Scientist: An arginine projects from a helix of our target, a Pseudomonas ATP-dependent nuclease, with hydrophobic and acidic side chains close by. The binder is a nanobody, and both chains are numbered sequentially, without an antibody scheme.

The target is: MKIRKLKIKNFRGVRKLEWSLPKARIFCPIGKGDSSKSTILDAIRYAFHPQWNLTLSDSDFYQCKIDDSISIEVTIGDLVDDFCSLNKYGYYLRGWDRDALELTDEPDDHLENVLTIRFTVEKDLEPKWVVVCDRSPEGIPFEQADRNTVSVGLIVA

The starting nanobody is: EVQLLESGGGLVQPGGSLRLSCAASGRSISDAIMAWFRQAPGKERELVSEILSDGKIFYADSVKGRFTISRDNSKNTLYLQMNSLKPEDTAVYYCNAFLLSRFGFAEYWGQGTLVTVSS

A model of the two together, with the target as the first chain:
């Protein structure tokens, strides 16, 4: 499975980031220094992390403002068949155009099938993982077993 | 390209200790997420412990208090100190690295090292 799009809000030093990962275009991490790279990596890991020992604190919020909820959305493609099953996440499939770097809320035979995972933390410090789409923005739970099995592959120089 | 090489597995009696090592080559792991996973026979691979890029550490409930993860960036090596070992800890242990490149994200796995805890 591969990351197609990343959206981060109010997580550590990141107020807002939106990053599409195209085959035909190279994107660098925002900002300079290790803290920005670390925040992006940790955001992705939280979106697929087993819930059993996540410890969140006020310092994980942008400027320690706990009233501004943390939101991390990861759109994944190159899906395993199990994730596309109607018994699992099939009703939440979206379309990804690799050439236009565009996400559409409906699957299409000419677009790559993708899913969007949303990780959120509100002021109660309780993490939530859901599979979402614009058709169903409340989503359904992204199960712990599926979070453990997500792998990401990238083009490296 | 990153290569991960695990070592330190073996046979140990219950209550014993082992220290696993994962030597990384090709790239520095100082800004990576490093983790240990394990897979027992007939079971799914599970997260044992990890160090996030900011240094935050997580442990599975089944190993908390017994296992200690650490990283030595000068040796480009990840460690897992395993104390008070139980037969339930018998598994192949895998090193995992997740890191950011100029072209996106990459995940790497070691080949694994076998730990056997026999009564």
């Amino acid at each position: 499975m591969k990351i197609r799009k990343l959206k981060i809000k109010n997580f550590r030093g990141v107020r807002k980031l939106e990053w599409s990962l195209p085959k035909a275009r190279i994107f660098c991490p925002i900002g300079k220094g290790d803290s920005s790279k670390s925040t992006i990596l940790d955001a992705i890991r939280y979106a697929f992390h087993p819930q059993w020992n996540l410890t969140l604190s006020d310092s994980d919020f942008y400027q320690c403002k706990i009233d501004d909820s943390i939101s991390i959305e990861v759109t994944i493609g190159d899906l395993v068949d199990d994730f596309c099953s109607l018994n699992k996440y099939g009703y939440y499939l979206r379309g990804w155009d690799r050439d236009a770097l565009e996400l559409t809320d409906e699957p299409d035979d000419h677009l790559e099938n993708v899913l969007t995972i949303r990780f959120t933390v509100e002021k109660d410090l309780e993490p939530k993982w859901v599979v979402v789409c614009d058709r169903s923005p409340e989503g359904i739970p992204f199960e712990q077993a599926d979070r453990n099995t997500v792998s990401v592959g990238l083009i490296v120089a | 390209e990153v290569q991960l090489l695990e070592s330190g597995g073996g046979l140990v009696q219950p209550g014993g200790s082992l220290r696993l090592s994962c030597a990384a080559s090709g790239r520095s792991i100082s800004d990576a997420i490093m983790a240990w996973f394990r897979q027992a026979p007939g079971k799914e691979r599970e997260l044992v412990s990890e160090i996030l890029s900011d240094g935050k550490i997580f442990y599975a409930d089944s190993v908390k208090g017994r296992f200690t993860i650490s990283r030595d960036n000068s040796k480009n090596t990840l460690y897992l100190q395993m104390n008070s070992l139980k037969p339930e800890d018998t598994a192949v242990y895998y090193c995992n690295a997740f890191l950011l490149s100029r072209f996106g994200f990459a995940e790497y796995w070691g080949q694994g090292t076998l730990v056997t805890v026999s009564s």

Colleague: That arginine is target Arg45. Every structure and outcome here is a computed prediction, untested by experiment.

Scientist: For the first trial, determine whether binding rises after S53E, D54Q and F98M.

Colleague: No, it is predicted to fall. In the starting binder, Ser53 hydrogen-bonds to target Asp42, Asp54 forms a salt bridge with target Arg12, and Phe98 rests against target Leu41 and Ile44. The variant cannot be placed reliably, so the damaging mutation is unclear. The start remains the incumbent.

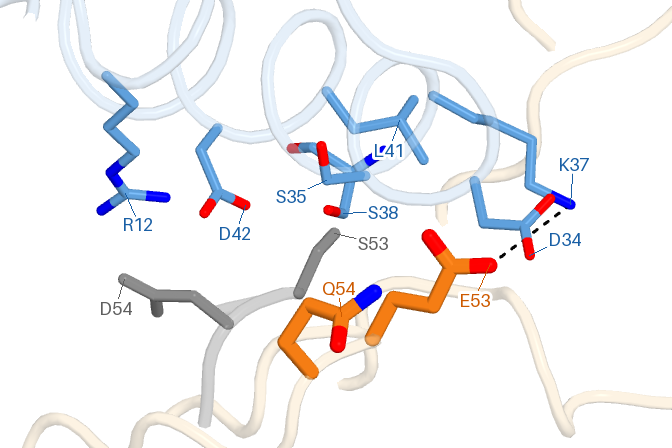
S53E and D54Q are shown near target Arg12, Ser38 and Asp42, with old side chains gray, new ones orange and target residues blue. The close-ups each come from a single predicted structure, whose polar contacts are dashed; the text goes by what most predictions agree on, which may be fewer bonds.

Scientist: Relative to the incumbent, would E50D be expected to raise or lower binding?

Colleague: Raise it, most likely. This CDR2 residue keeps its salt bridge to target Arg45 and hydrogen bond to target His49, and now nestles against the histidine instead of the arginine. Binder Leu47 gains a backbone hydrogen bond to target Asn148. The shorter acid may let the surfaces settle closer. E50D is carried forward.

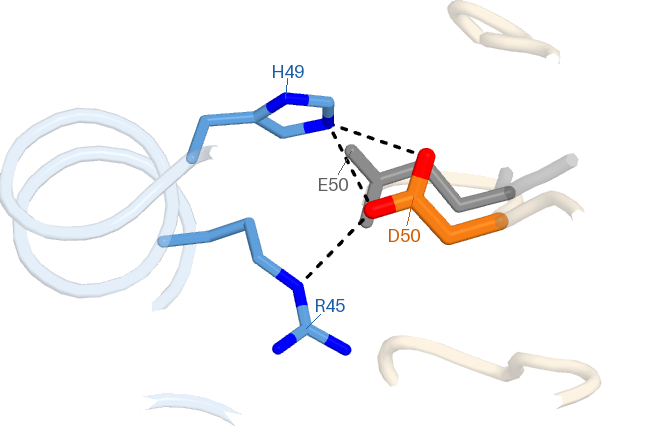
E50D is shown with target Arg45 and His49.

Scientist: Evaluate the effect of D54I, R102Y and G104R on affinity.

Colleague: Predicted affinity decreases sharply. Isoleucine cannot keep the salt bridge to target Arg12, while the original CDR3 residues, Arg102 and Gly104, only graze the target around Ile26. With no dependable pose, the cause stays open.

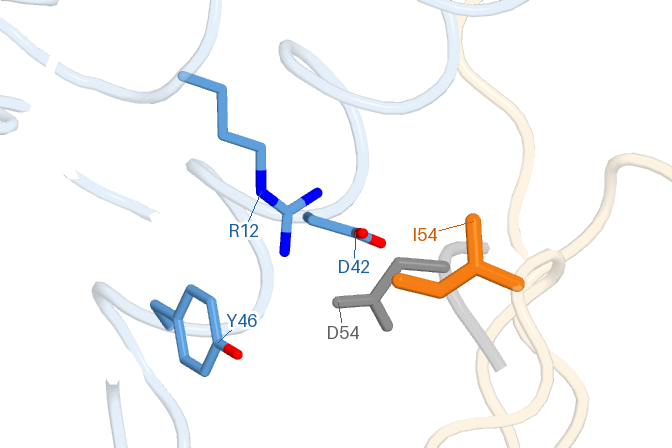
D54I is overlaid on the incumbent's pose near target Arg12, Asp42 and Tyr46.

Scientist: Does binding rise after S53D?

Colleague: No, it is predicted to fall steeply. Binder Ser53 fits against target Ser38 and hydrogen-bonds to target Asp42. The variant's placement is uncertain, but aspartate would replace a hydrogen-bond donor with a negative charge beside another acid, probably causing repulsion.

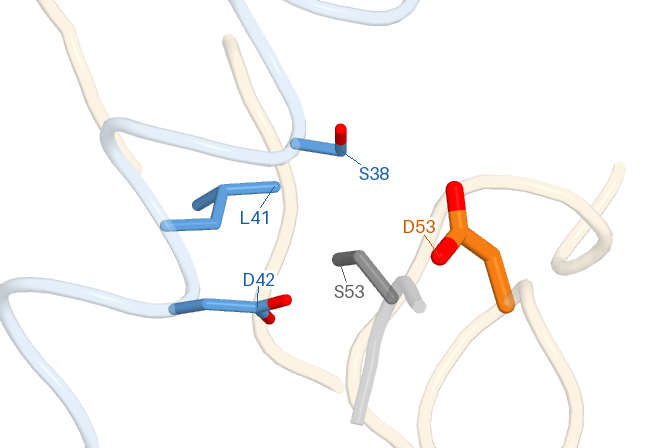
S53D is overlaid on the incumbent's pose beside target Ser38, Leu41 and Asp42.

Scientist: Would D50E, L99G and F103S be expected to raise or lower binding?

Colleague: Lower it, most likely. Binder Glu50 keeps the polar contacts, but the packing against target His49 and the bond from binder Leu47 to target Asn148 disappear, undoing the earlier gains. Binder positions 99 and 103 hardly meet the target before or after, though their mutations may contribute.

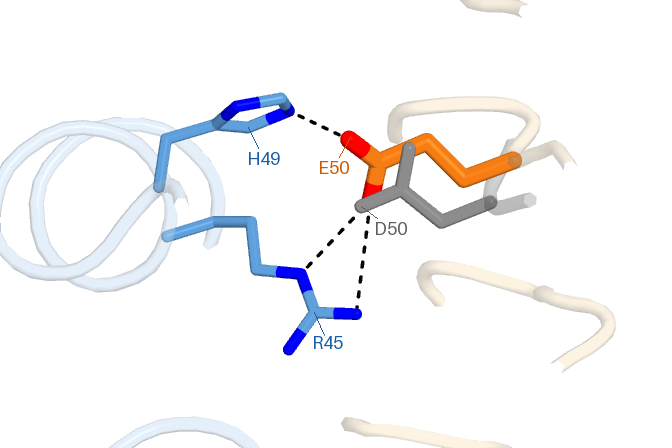
D50E is shown with target Arg45 and His49.

Scientist: Evaluate L52M, D54Q and G104Y for their effect on affinity.

Colleague: Computed affinity decreases greatly. Binder Leu52 lies against target Asp42, Arg45 and Tyr46, where flexible methionine might fit less well. Glutamine gives up the salt bridge to target Arg12, and tyrosine adds bulk near target Ile26. No trustworthy pose emerges to separate these possibilities.

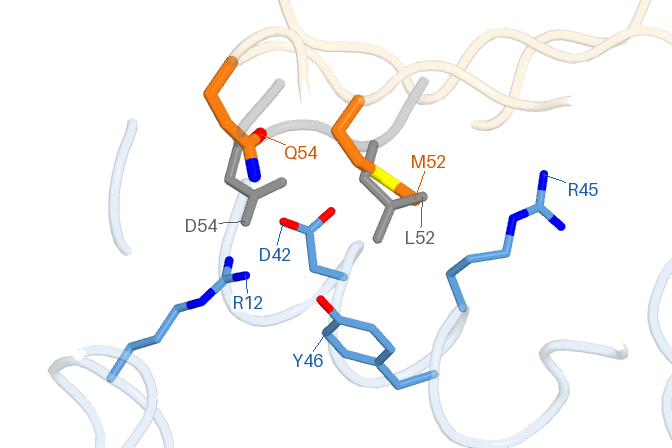
D54Q and L52M are overlaid on the incumbent's pose near target Arg12, Asp42, Arg45 and Tyr46.

Scientist: Determine whether binding rises after F58H, Y59D and L99W.

Colleague: No, modelled binding falls a long way. Binder Phe58 covers target Tyr46, His49 and Leu54, whereas binder Tyr59 and Leu99 only brush the surface. Histidine may weaken that packing, but the variant has no reliable pose, and no single mutation can be blamed.

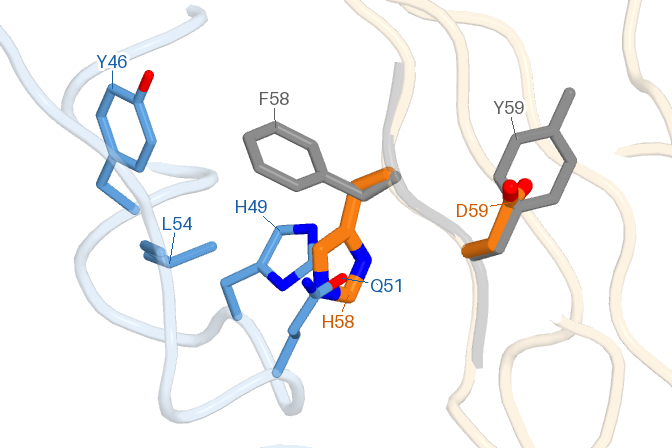
F58H and Y59D are overlaid on the incumbent's pose near target Tyr46, His49, Gln51 and Leu54.

Scientist: Should we expect D50N, L100K and G104R to raise or lower binding?

Colleague: Lower it, most likely, and by a lot. Asparagine removes the charge that pairs with target Arg45. Lysine puts a positive charge where binder Leu100 meets target Trp19, Lys37 and Leu41, and arginine replaces a glycine that scarcely makes contact. Any could hurt, but the new contacts cannot be assigned.

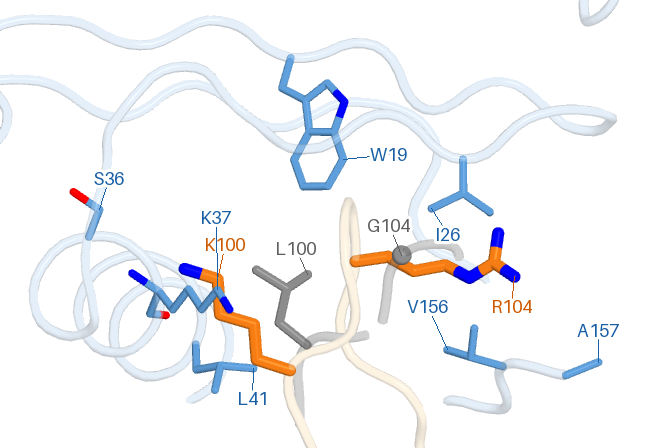
L100K and G104R are overlaid on the incumbent's pose near target Trp19, Ile26, Lys37 and Leu41.

Scientist: Evaluate the effect of Y59R on affinity.

Colleague: Predicted affinity decreases sharply. Both side chains merely skim target Gln51, so local contacts don't explain it. Elsewhere, binder Asp54 loses its packing against target Arg12 and its backbone hydrogen bond to target Asp42, suggesting an indirect disturbance of CDR2.

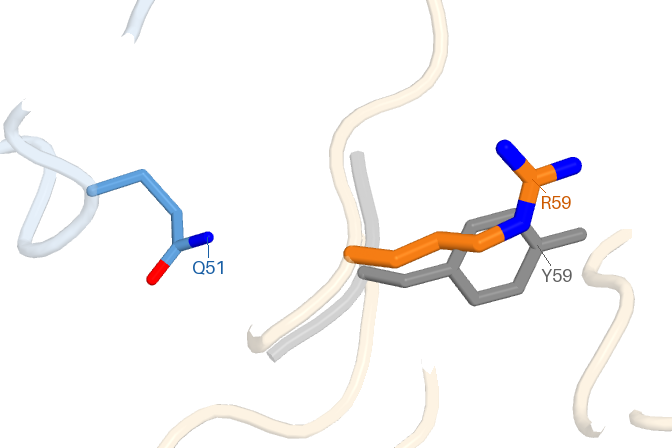
Y59R is shown beside target Gln51.

Scientist: Does binding rise after D54I, G104R and E107M?

Colleague: Yes, it is predicted to rise greatly. Binder Ile54 still leans on target Arg12, losing the salt bridge but also removing a negative charge near target Asp42 and Asp60. Binder Met107 packs against target Leu154, which glutamate hardly reaches, while binder Arg104 makes only glancing contact. Binder Ser53 adds a hydrogen bond to the backbone of target Ser38.

Less repulsion and better packing plausibly help. The earlier trial with D54I and G104R carries R102Y instead of E107M, so the accompanying mutation matters greatly. All three present mutations join the incumbent.

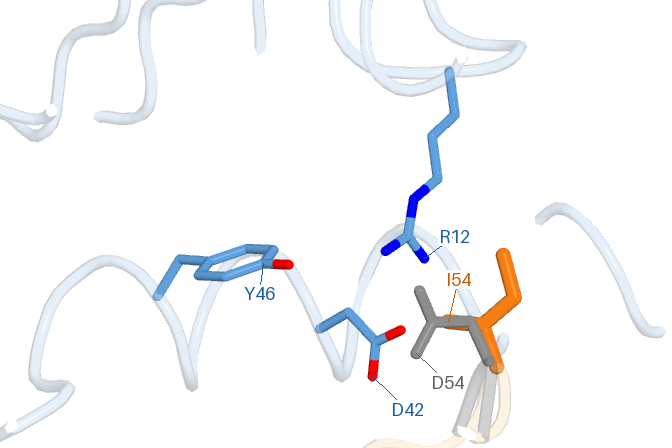
D54I is shown with target Arg12, Asp42 and Tyr46.

Scientist: Against this new incumbent, would F98Y be expected to raise or lower binding?

Colleague: Lower it, most likely. Either ring sits against target Leu41 and Ile44, so the contacts show no obvious loss. The added hydroxyl may be costly to bury on this hydrophobic patch.

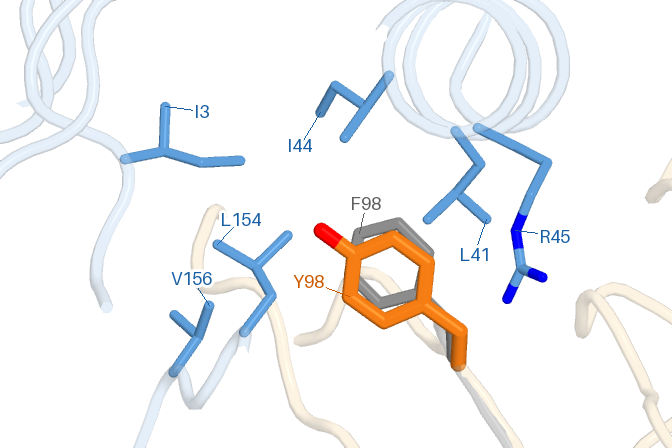
F98Y is shown among target Leu41, Ile44, Leu154 and Val156.

Scientist: Evaluate the effect of A106V on affinity.

Colleague: No discernible effect is predicted. Valine makes fuller contact with target Val156, and binder Phe98 picks up target Leu154, yet the extra packing brings no evident benefit. The incumbent keeps alanine.

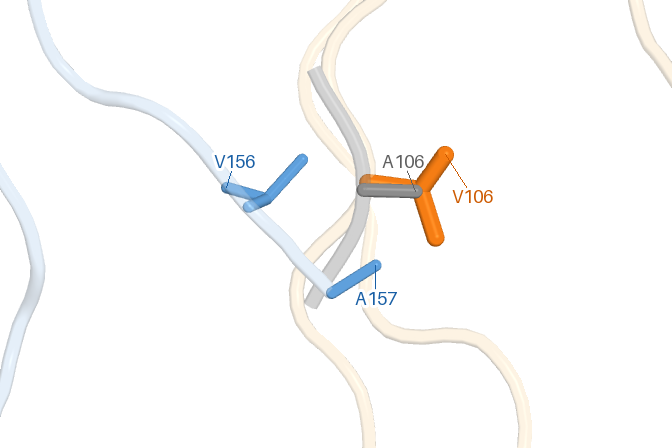
A106V is shown beside target Val156 and Ala157.

Scientist: Determine whether binding rises after K56Y, F98V and L100D.

Colleague: No, computed binding falls steeply, and the pose shifts. Binder Tyr56 hydrogen-bonds to target Asp60 in place of lysine's salt bridge. Binder Val98 loses the ring's packing against target Leu41 and Ile44. Binder Asp100 gains a salt bridge to target Lys37 but leaves target Ile40 and Leu41. The new polar contacts apparently cannot cover these losses.

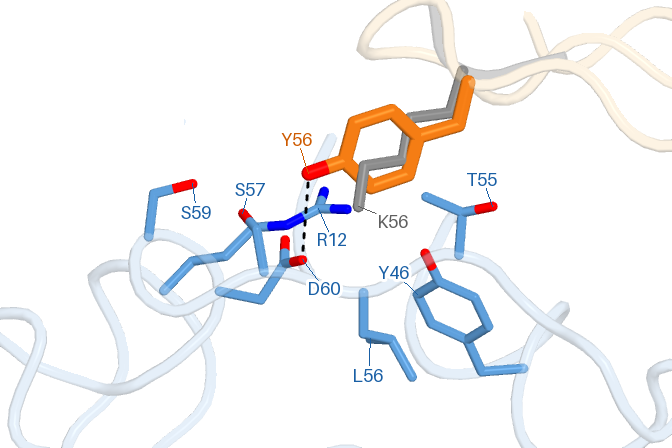
K56Y is shown near target Thr55, Ser57 and Asp60.

Scientist: Would D31E, I33F and F105Y be expected to raise or lower binding?

Colleague: Lower it, most likely, by a wide margin. In CDR1, position 31 trades a salt bridge with target Lys37 for a place beside the like-charged target Asp34, and position 33 loses target Leu41. Binder Tyr105 leaves the patch around target Ile40, Leu41 and Ile44, hydrogen-bonding instead to the target backbone at Ile3 and Ile155. Each change could contribute.

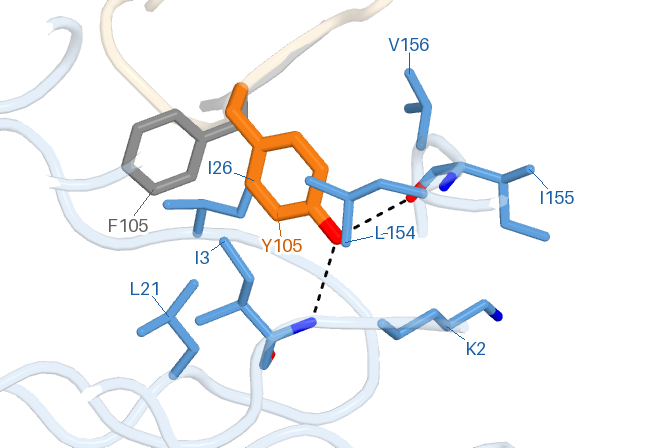
F105Y is shown near target Ile3, Leu21, Ile155 and Val156.

Scientist: Evaluate the effect of F58N, L100W and F105L on affinity.

Colleague: Predicted affinity increases. Binder Trp100 keeps leucine's contacts with target Lys37, Ile40 and Leu41, reaches target Ile26, and hydrogen-bonds to that lysine's backbone. The smaller binder Leu105 leaves this helix and lies against target Trp19 and Val156, perhaps making room for the tryptophan.

Binder Asn58 loses target Tyr46 but bonds to the backbone of target Thr55. Nearby, binder Lys56, Ile57 and Asp61 gain hydrogen bonds to target Ser57, Thr55 and Gln51, respectively. The mutations are kept together, their separate contributions unknown.

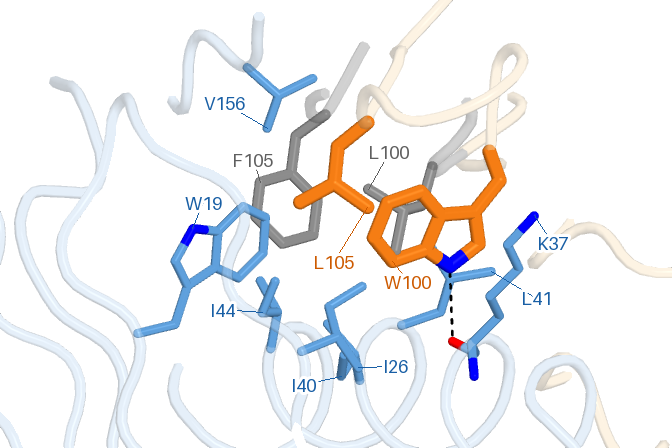
F105L and L100W are shown among target Trp19, Ile26, Lys37, Ile40, Leu41 and Val156.

Scientist: Which design is best overall?

Colleague: The one carrying E50D, D54I, F58N, L100W, G104R, F105L and E107M. It is predicted to bind far better than the start, with a confidently modelled interface.

Its sequence is: EVQLLESGGGLVQPGGSLRLSCAASGRSISDAIMAWFRQAPGKERELVSDILSIGKINYADSVKGRFTISRDNSKNTLYLQMNSLKPEDTAVYYCNAFLWSRFRLAMYWGQGTLVTVSS

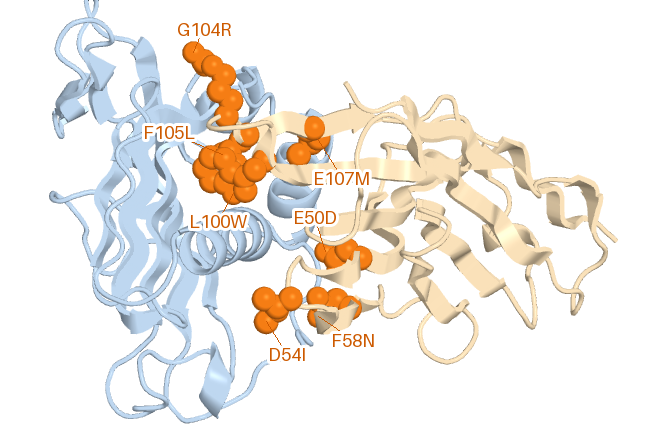
The final complex shows the target in pale blue and the binder in pale orange, with side chains that differ from the start as orange spheres.

Scientist: What does this target want from a binder?

Colleague: The predictions favor hydrophobic cover for the helix around target Leu41, supplied by binder Ile33, Phe98 and Trp100, with Leu105 alongside. In CDR2, they favor a short acid at 50 for target Arg45 and His49, and a small hydrogen-bond donor at 53 for target Asp42. The best design also has leucine at 52 against the helix, uncharged isoleucine at 54, lysine at 56 for target Asp60, and asparagine at 58 for the target backbone, though none is tested alone. The binder's framework adds Phe37 and Trp109 against target Val152.

On the binder, the predictions argue against an acid at 53, arginine at 59 and a ring hydroxyl at 98. Charged residues at 100 also look unfavorable, though that evidence comes only from combined mutations.